# Fitting a nanobody to a loop-rich face of a sugar epimerase

A surface made largely of loops poses an awkward chemical problem. Its nonpolar side chains lie among charges and exposed backbone groups, so a binder must cover the greasy parts without stripping water from polar atoms it cannot pair. Here that surface belonged to dTDP-4-dehydrorhamnose 3,5-epimerase from Bacteria candidate phyla, and the binder was a 118-residue nanobody.

Target sequence: MEFRKLSIPGLVLIKPDVFGDSRGFFKETYNEEKFKENGIDIKWVQSNYSRSTKGVLRGLHWQKEPFAQDKLVRVATGRVLDVAVDIRVGSPTFGQYEAVELSDENHNIFLVPKGFAHGFLVLSESADFEYQVSAPYNKESERALNWKDTDTNIDWKLEGEQPLLSEKDKLNPFLKDINPEELFKFVHQ

Starting nanobody: QVQLQESGGGLVQAGGSLRLSCAASGSISNIKTMGWYRQAPGKEREFVAAILRSGLTLYADSVKGRFTISRDNAKNTVYLQMNSLKPEDTAVYYCAVTLFPNVGVLYWGQGTQVTVSS

All structures and binding outcomes described here were computed, not measured. Residues are numbered sequentially along each chain, without an antibody numbering scheme.

In the starting model, the nanobody's CDR2 loop lay against target residues V89, F94, D151, L175, K176 and P180. CDR1 and CDR3 reached the strand containing the target's G95 and Q96, while framework residues D61 and K64 formed salt bridges with its K185 and E181. Each trial was built on the best design so far, called the reference. Replacements always refer to the nanobody.

## Trial 1: S54Y+L56H+Y59W

All three replacements fell in CDR2. S54 had hydrogen-bonded to the target's D151 through both side chain and backbone, L56 had rested on its L175 and K176, and Y59 had grazed its V89.

The variant scored far below the reference. It could not be docked with confidence, leaving no new contacts to inspect. Tyrosine may have been too long to reproduce serine's close bond to the aspartate, though the other replacements could also have been responsible.

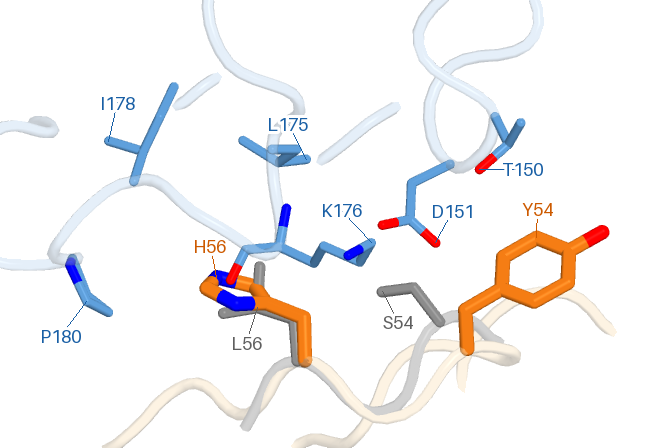
S54Y and L56H overlaid on the reference pose near D151, L175 and K176, with old side chains gray, new ones orange and target residues blue. In every panel, a dashed line is a polar contact in that particular model; only those that persist from model to model count as bonds in the text.

## Trial 2: K32R+L56K+L106V

K32 in CDR1 had donated a hydrogen bond to the backbone of the target's G95. L56 had covered target L175 and K176, and L106 in CDR3 had leaned on target P92.

This combination was expected to hurt binding badly, and it produced no reliable complex. One possible cause was the positive charge that K56 would bring close to the target's K176.

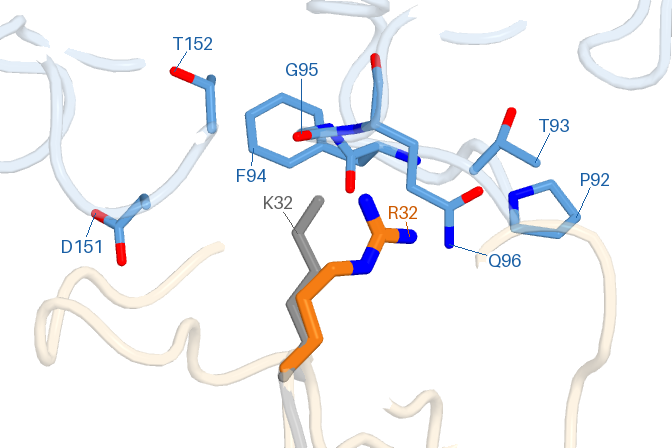
K32R overlaid on the reference pose, with target F94, G95, Q96 and D151.

## Trial 3: K32I+R53K+L56I

K32 and L56 were replaced again, together with R53, a CDR2 residue that had only brushed the target's D151.

The result fell far below the reference, with its placement unresolved. An isoleucine side chain cannot donate a hydrogen bond, so losing the link from position 32 to target G95 was a plausible cost.

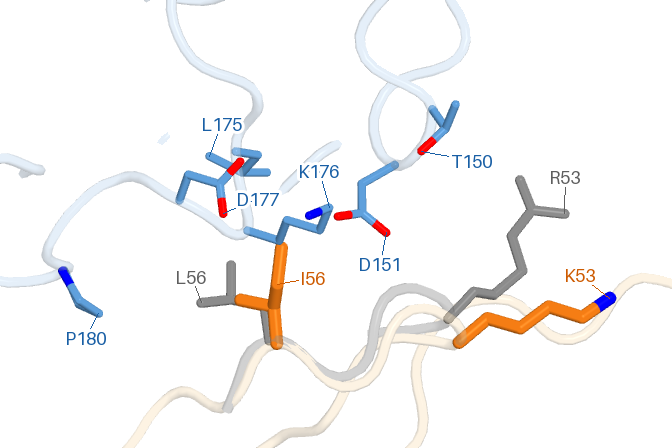
R53K and L56I overlaid on the reference pose beside target D151, L175 and K176.

## Trial 4: K32R+L99R+L106V

The replacements at K32, partner of target G95, and L106, neighbour of target P92, were joined by one at L99. This CDR3 residue had made no lasting contact with the target.

Predicted binding suffered greatly, and no trustworthy pose emerged. Although K32R and L106V had also appeared together in trial 2, neither had been tested alone, so the cause remained open.

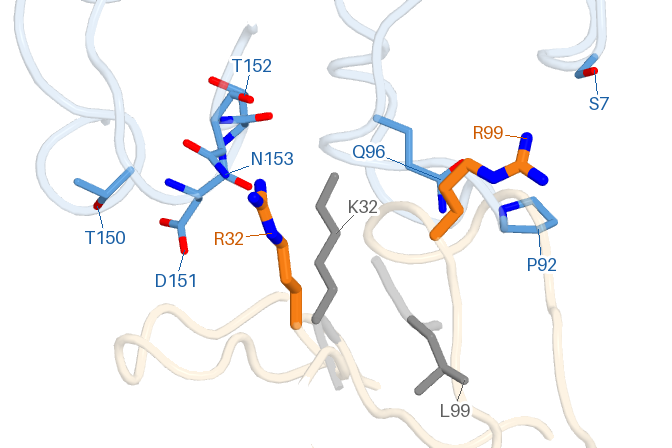
K32R and L99R overlaid on the reference pose near target Q96, D151 and N153.

## Trial 5: T33Y+L52Y

T33 in CDR1 had lightly touched the target's F94, while L52 in CDR2 had sat against both F94 and D151.

The pair scored far below the starting design, still the reference. The model offered no dependable arrangement, but two added rings may have crowded the space around F94.

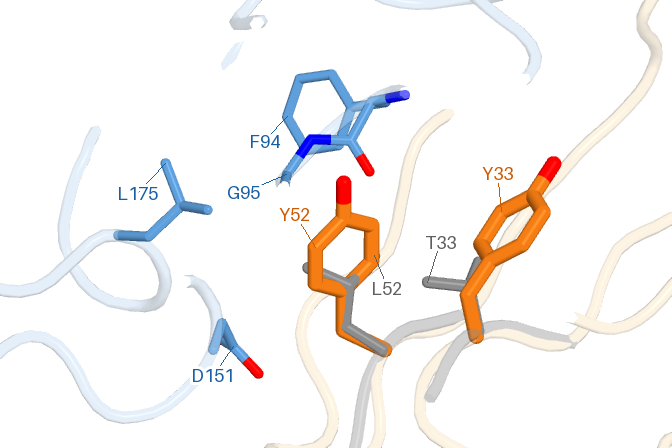
T33Y and L52Y overlaid on the reference pose around target F94 and D151.

## Trial 6: R53V+T57D+L106P

In CDR2, R53 and T57 had made only glancing contact with the target's D151 and P180, respectively. L106 had lain against its P92.

Together these replacements were expected to help greatly, and all three entered the new reference. V53 packed against D151, D57 had no persistent partner, and P106 kept the contact with P92. Elsewhere, the nanobody's K32 gained a hydrogen bond to the target backbone at T152, and framework Y37 gained bonds to the backbone at G90 and S91.

Proline restricts backbone motion, so it may have steadied CDR3 and let nearby residues settle. No variant separated its contribution from the other two.

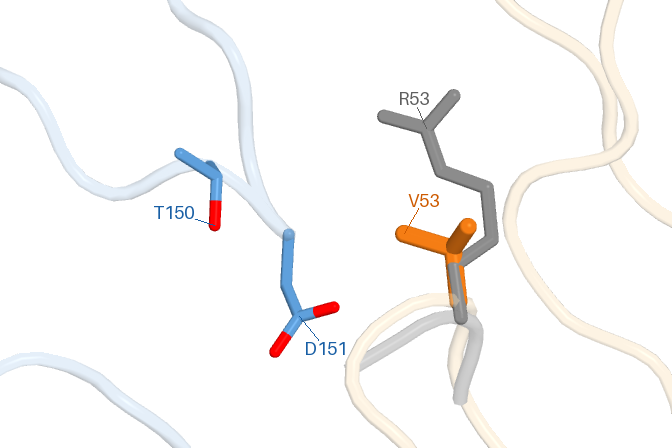
R53V beside target T150 and D151.

## Trial 7: K32R+L56Y+N102L

In this reference, K32 bonded to the target's T152 backbone and L56 still met its L175 and K176. N102 in CDR3 lay along target Q96 and Y97, hydrogen-bonding to the backbone of the latter.

The variant scored far below the reference and lacked a credible pose. Leucine is close to asparagine in size but has no amide, so N102L may have left a target backbone group unpaired.

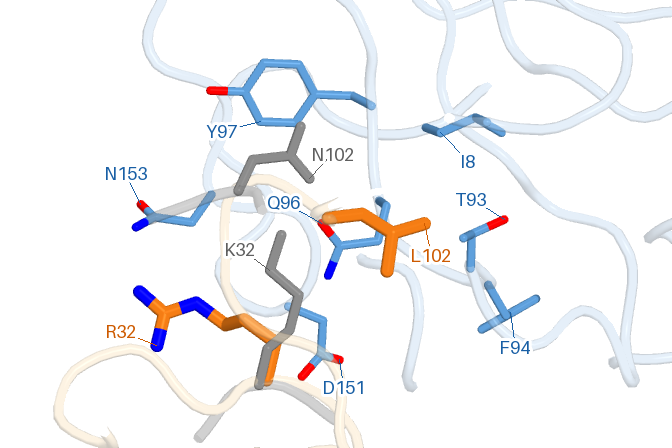
K32R and N102L overlaid on the reference pose near target Q96, Y97 and D151.

## Trial 8: L56I+L58F

Two CDR2 leucines were replaced. L56 had contacted the target's L175 and K176, and L58 its V89, F94 and P180.

A large loss in binding was predicted. F58 kept its predecessor's partners and added target L183, whereas I56 retained only K176. The nanobody's L52 picked up L175 and its K32 bonded to Q96, but N102 stopped packing on Q96. Isoleucine's branch near the backbone, or phenylalanine's bulk, may have shifted the fit, although the contacts did not explain so large a drop.

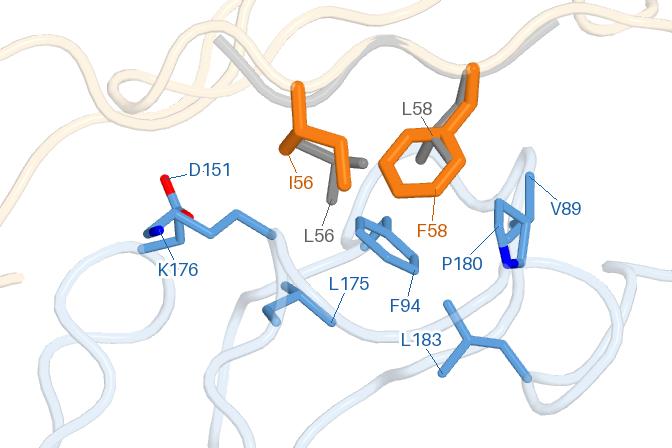
L56I and L58F among target V89, F94, L175, K176, P180 and L183.

## Trial 9: S54G+F100Y

S54 had held the target's D151 with two hydrogen bonds and touched its K176. F100 in CDR3 had rested on target N153.

These replacements were expected to hurt considerably. Y100 kept N153 and added a hydrogen bond to the D151 backbone, but G54 preserved only the bond made by its own backbone. The nanobody's T98 also lost its packing on target Q96. Removing the serine hydroxyl seemed the likelier cost, since it deprived D151 of a partner, and glycine may also have loosened the loop.

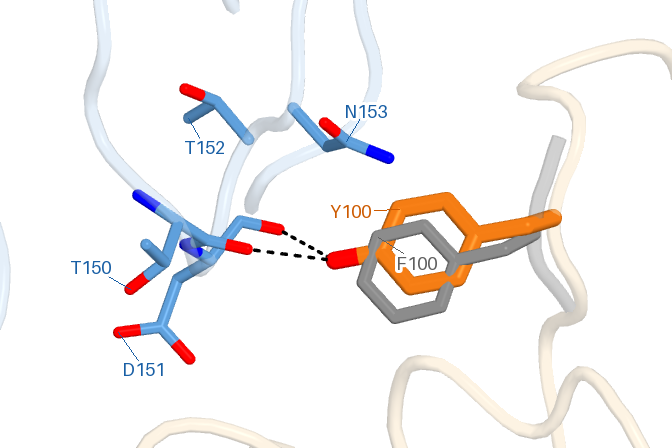
F100Y beside target T150, D151, T152 and N153.

## Trial 10: S54G+T98I+P106R

The replacement of S54, partner of target D151, was combined with two in CDR3. T98 had packed against and hydrogen-bonded to the target's Q96, and P106 had met its P92.

The design scored far below the reference, without a convincing docked structure. Two hydrogen-bonding hydroxyls and a rigid proline disappeared at once, and any of these losses could have mattered.

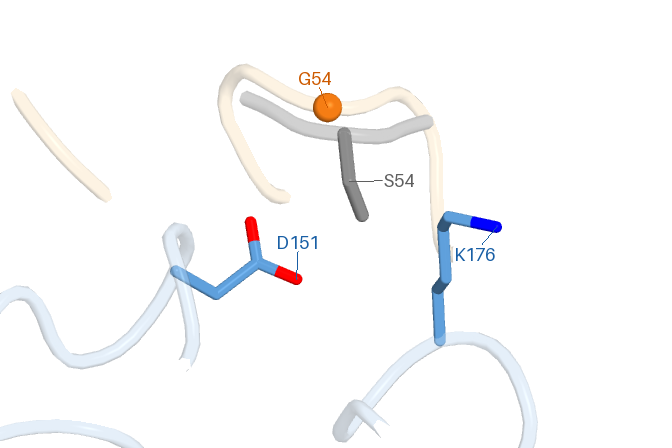
S54G overlaid on the reference pose near target D151 and K176.

## Trial 11: L52F+L56I

L52 had spanned the target's F94 and D151, with L56 close by on its L175 and K176.

This pair scored below the reference. Both new side chains gained a target neighbour, L175 for F52 and D151 for I56. However, the nanobody's S54 lost its backbone bond to D151 and its contact with K176, and T98 no longer packed on Q96. The extra packing apparently came at the expense of a well-placed serine.

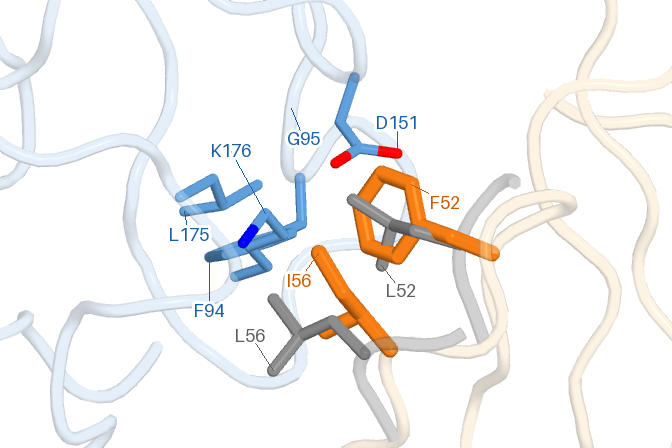
L52F and L56I with target F94, D151, L175 and K176.

## Trial 12: V53R+F100Y+V103T

V53, which had packed on the target's D151, reverted to arginine. F100 had contacted target N153, and V103 in CDR3 had bonded through its backbone to target Q96.

The combination was expected to help and became the reference, with all three replacements kept. Y100 hydrogen-bonded to the backbone of target T150 and D151 while packing on D151 and N153. T103 bonded to Q96, R53 only skimmed D151, and the nanobody's T33 gained a bond to the target's F94 backbone.

The tyrosine hydroxyl plausibly satisfied exposed backbone while the ring kept its packing. That reading would point to S54G as the liability in trial 9, though F100Y was not isolated here.

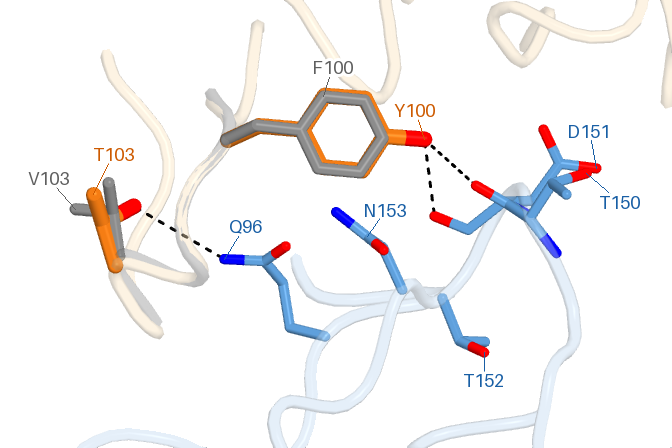
F100Y and V103T near target Q96, T150, D151 and N153.

## Trial 13: T33D+L52I

T33 now bonded to the backbone of the target's F94, and L52 still lay on F94 and D151.

The variant came out far below the reference and had no well-defined pose. Aspartate ordinarily cannot donate a hydrogen bond as threonine does, and its charge may have been unwelcome near D151. The changed shape at position 52 was another possible cause.

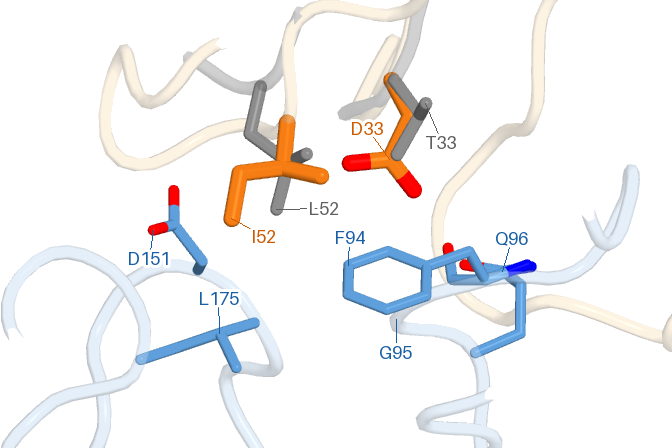
T33D and L52I overlaid on the reference pose around target F94, G95 and D151.

## Trial 14: K32R+L56Y

By now K32 bonded to the target backbone at G95 and T152, and both bonded to and packed on Q96. L56 remained on target L175 and K176.

The pair scored above the reference and was carried forward. R32 reached the backbone of G95, D151 and T152 and packed on G95 and Q96. Y56 kept leucine's partners, added target F94, P180 and L183, and hydrogen-bonded to the I178 backbone. In exchange, the nanobody's T33 lost its bond to F94, while Y37 and T98 lost packing on G90 and Q96, respectively.

Arginine's several donors probably suited the clustered backbone carbonyls, and tyrosine offered a broad ring with a polar tip. The same pair had appeared in trial 7, suggesting that N102L caused that drop or that the pair needed the trial 12 replacements.

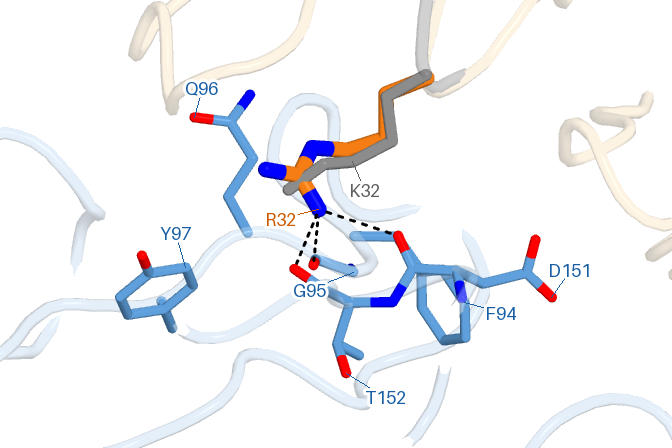
K32R among target G95, Q96, D151 and T152.

## Trial 15: R32Y+N102H+T103I

R32 had bridged the target backbone at G95, D151 and T152. N102 had bonded to the backbone of target Y97, and T103 had used its own backbone to bond to target Q96.

These replacements were expected to hurt severely, and the complex could not be modelled with confidence. A single tyrosine hydroxyl was unlikely to replace arginine's network, and the two CDR3 changes may have disturbed bonding along the target strand.

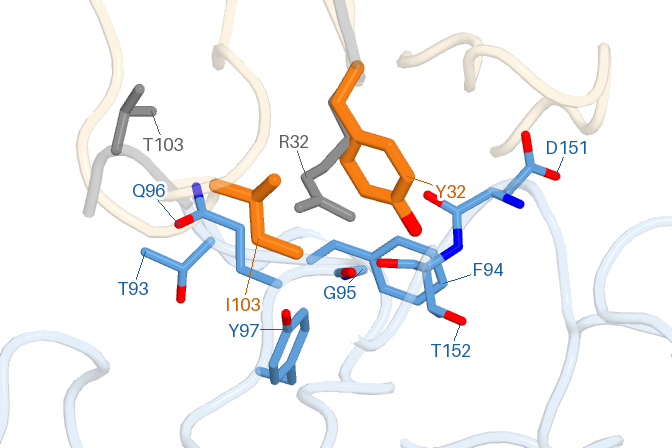
R32Y and T103I overlaid on the reference pose near target G95, Q96, D151 and T152.

## What the predictions favored at this site

The best design came from trial 14. It carried K32R+L56Y+T57D+F100Y+V103T+L106P, scored far above the start and had a confidently predicted interface.

Final nanobody: QVQLQESGGGLVQAGGSLRLSCAASGSISNIRTMGWYRQAPGKEREFVAAILRSGYDLYADSVKGRFTISRDNAKNTVYLQMNSLKPEDTAVYYCAVTLYPNTGVPYWGQGTQVTVSS

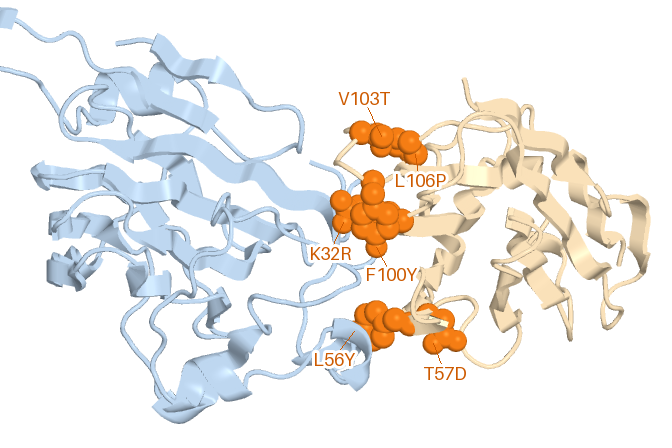
The whole final complex, with the target pale blue, the nanobody pale orange and side chains that differ from the start shown as orange spheres.

The predictions favored hydrogen-bond donors facing the target's exposed backbone: arginine at nanobody position 32 for G95, D151 and T152, tyrosine at 100 for D151, and asparagine at 102 for Y97. Small, polar S54 held target D151, while the backbone of nanobody residues 103 and 104 engaged target Q96.

On the nonpolar patch around target V89, F94, L175 and P180, the preferred arrangement was leucine at 52 and 58, with tyrosine at 56. Nanobody F47, Y37 and P106 covered the target loop from V89 to P92, and D61 kept its salt bridge to target K185.

Every variant that replaced the nanobody's T33, L52, S54 or N102, or put isoleucine at 56, scored below its reference. Because replacements always came in groups, these are cautions about combinations. Overall, the predictions argued against removing polar partners of the target or adding bulk that displaced them.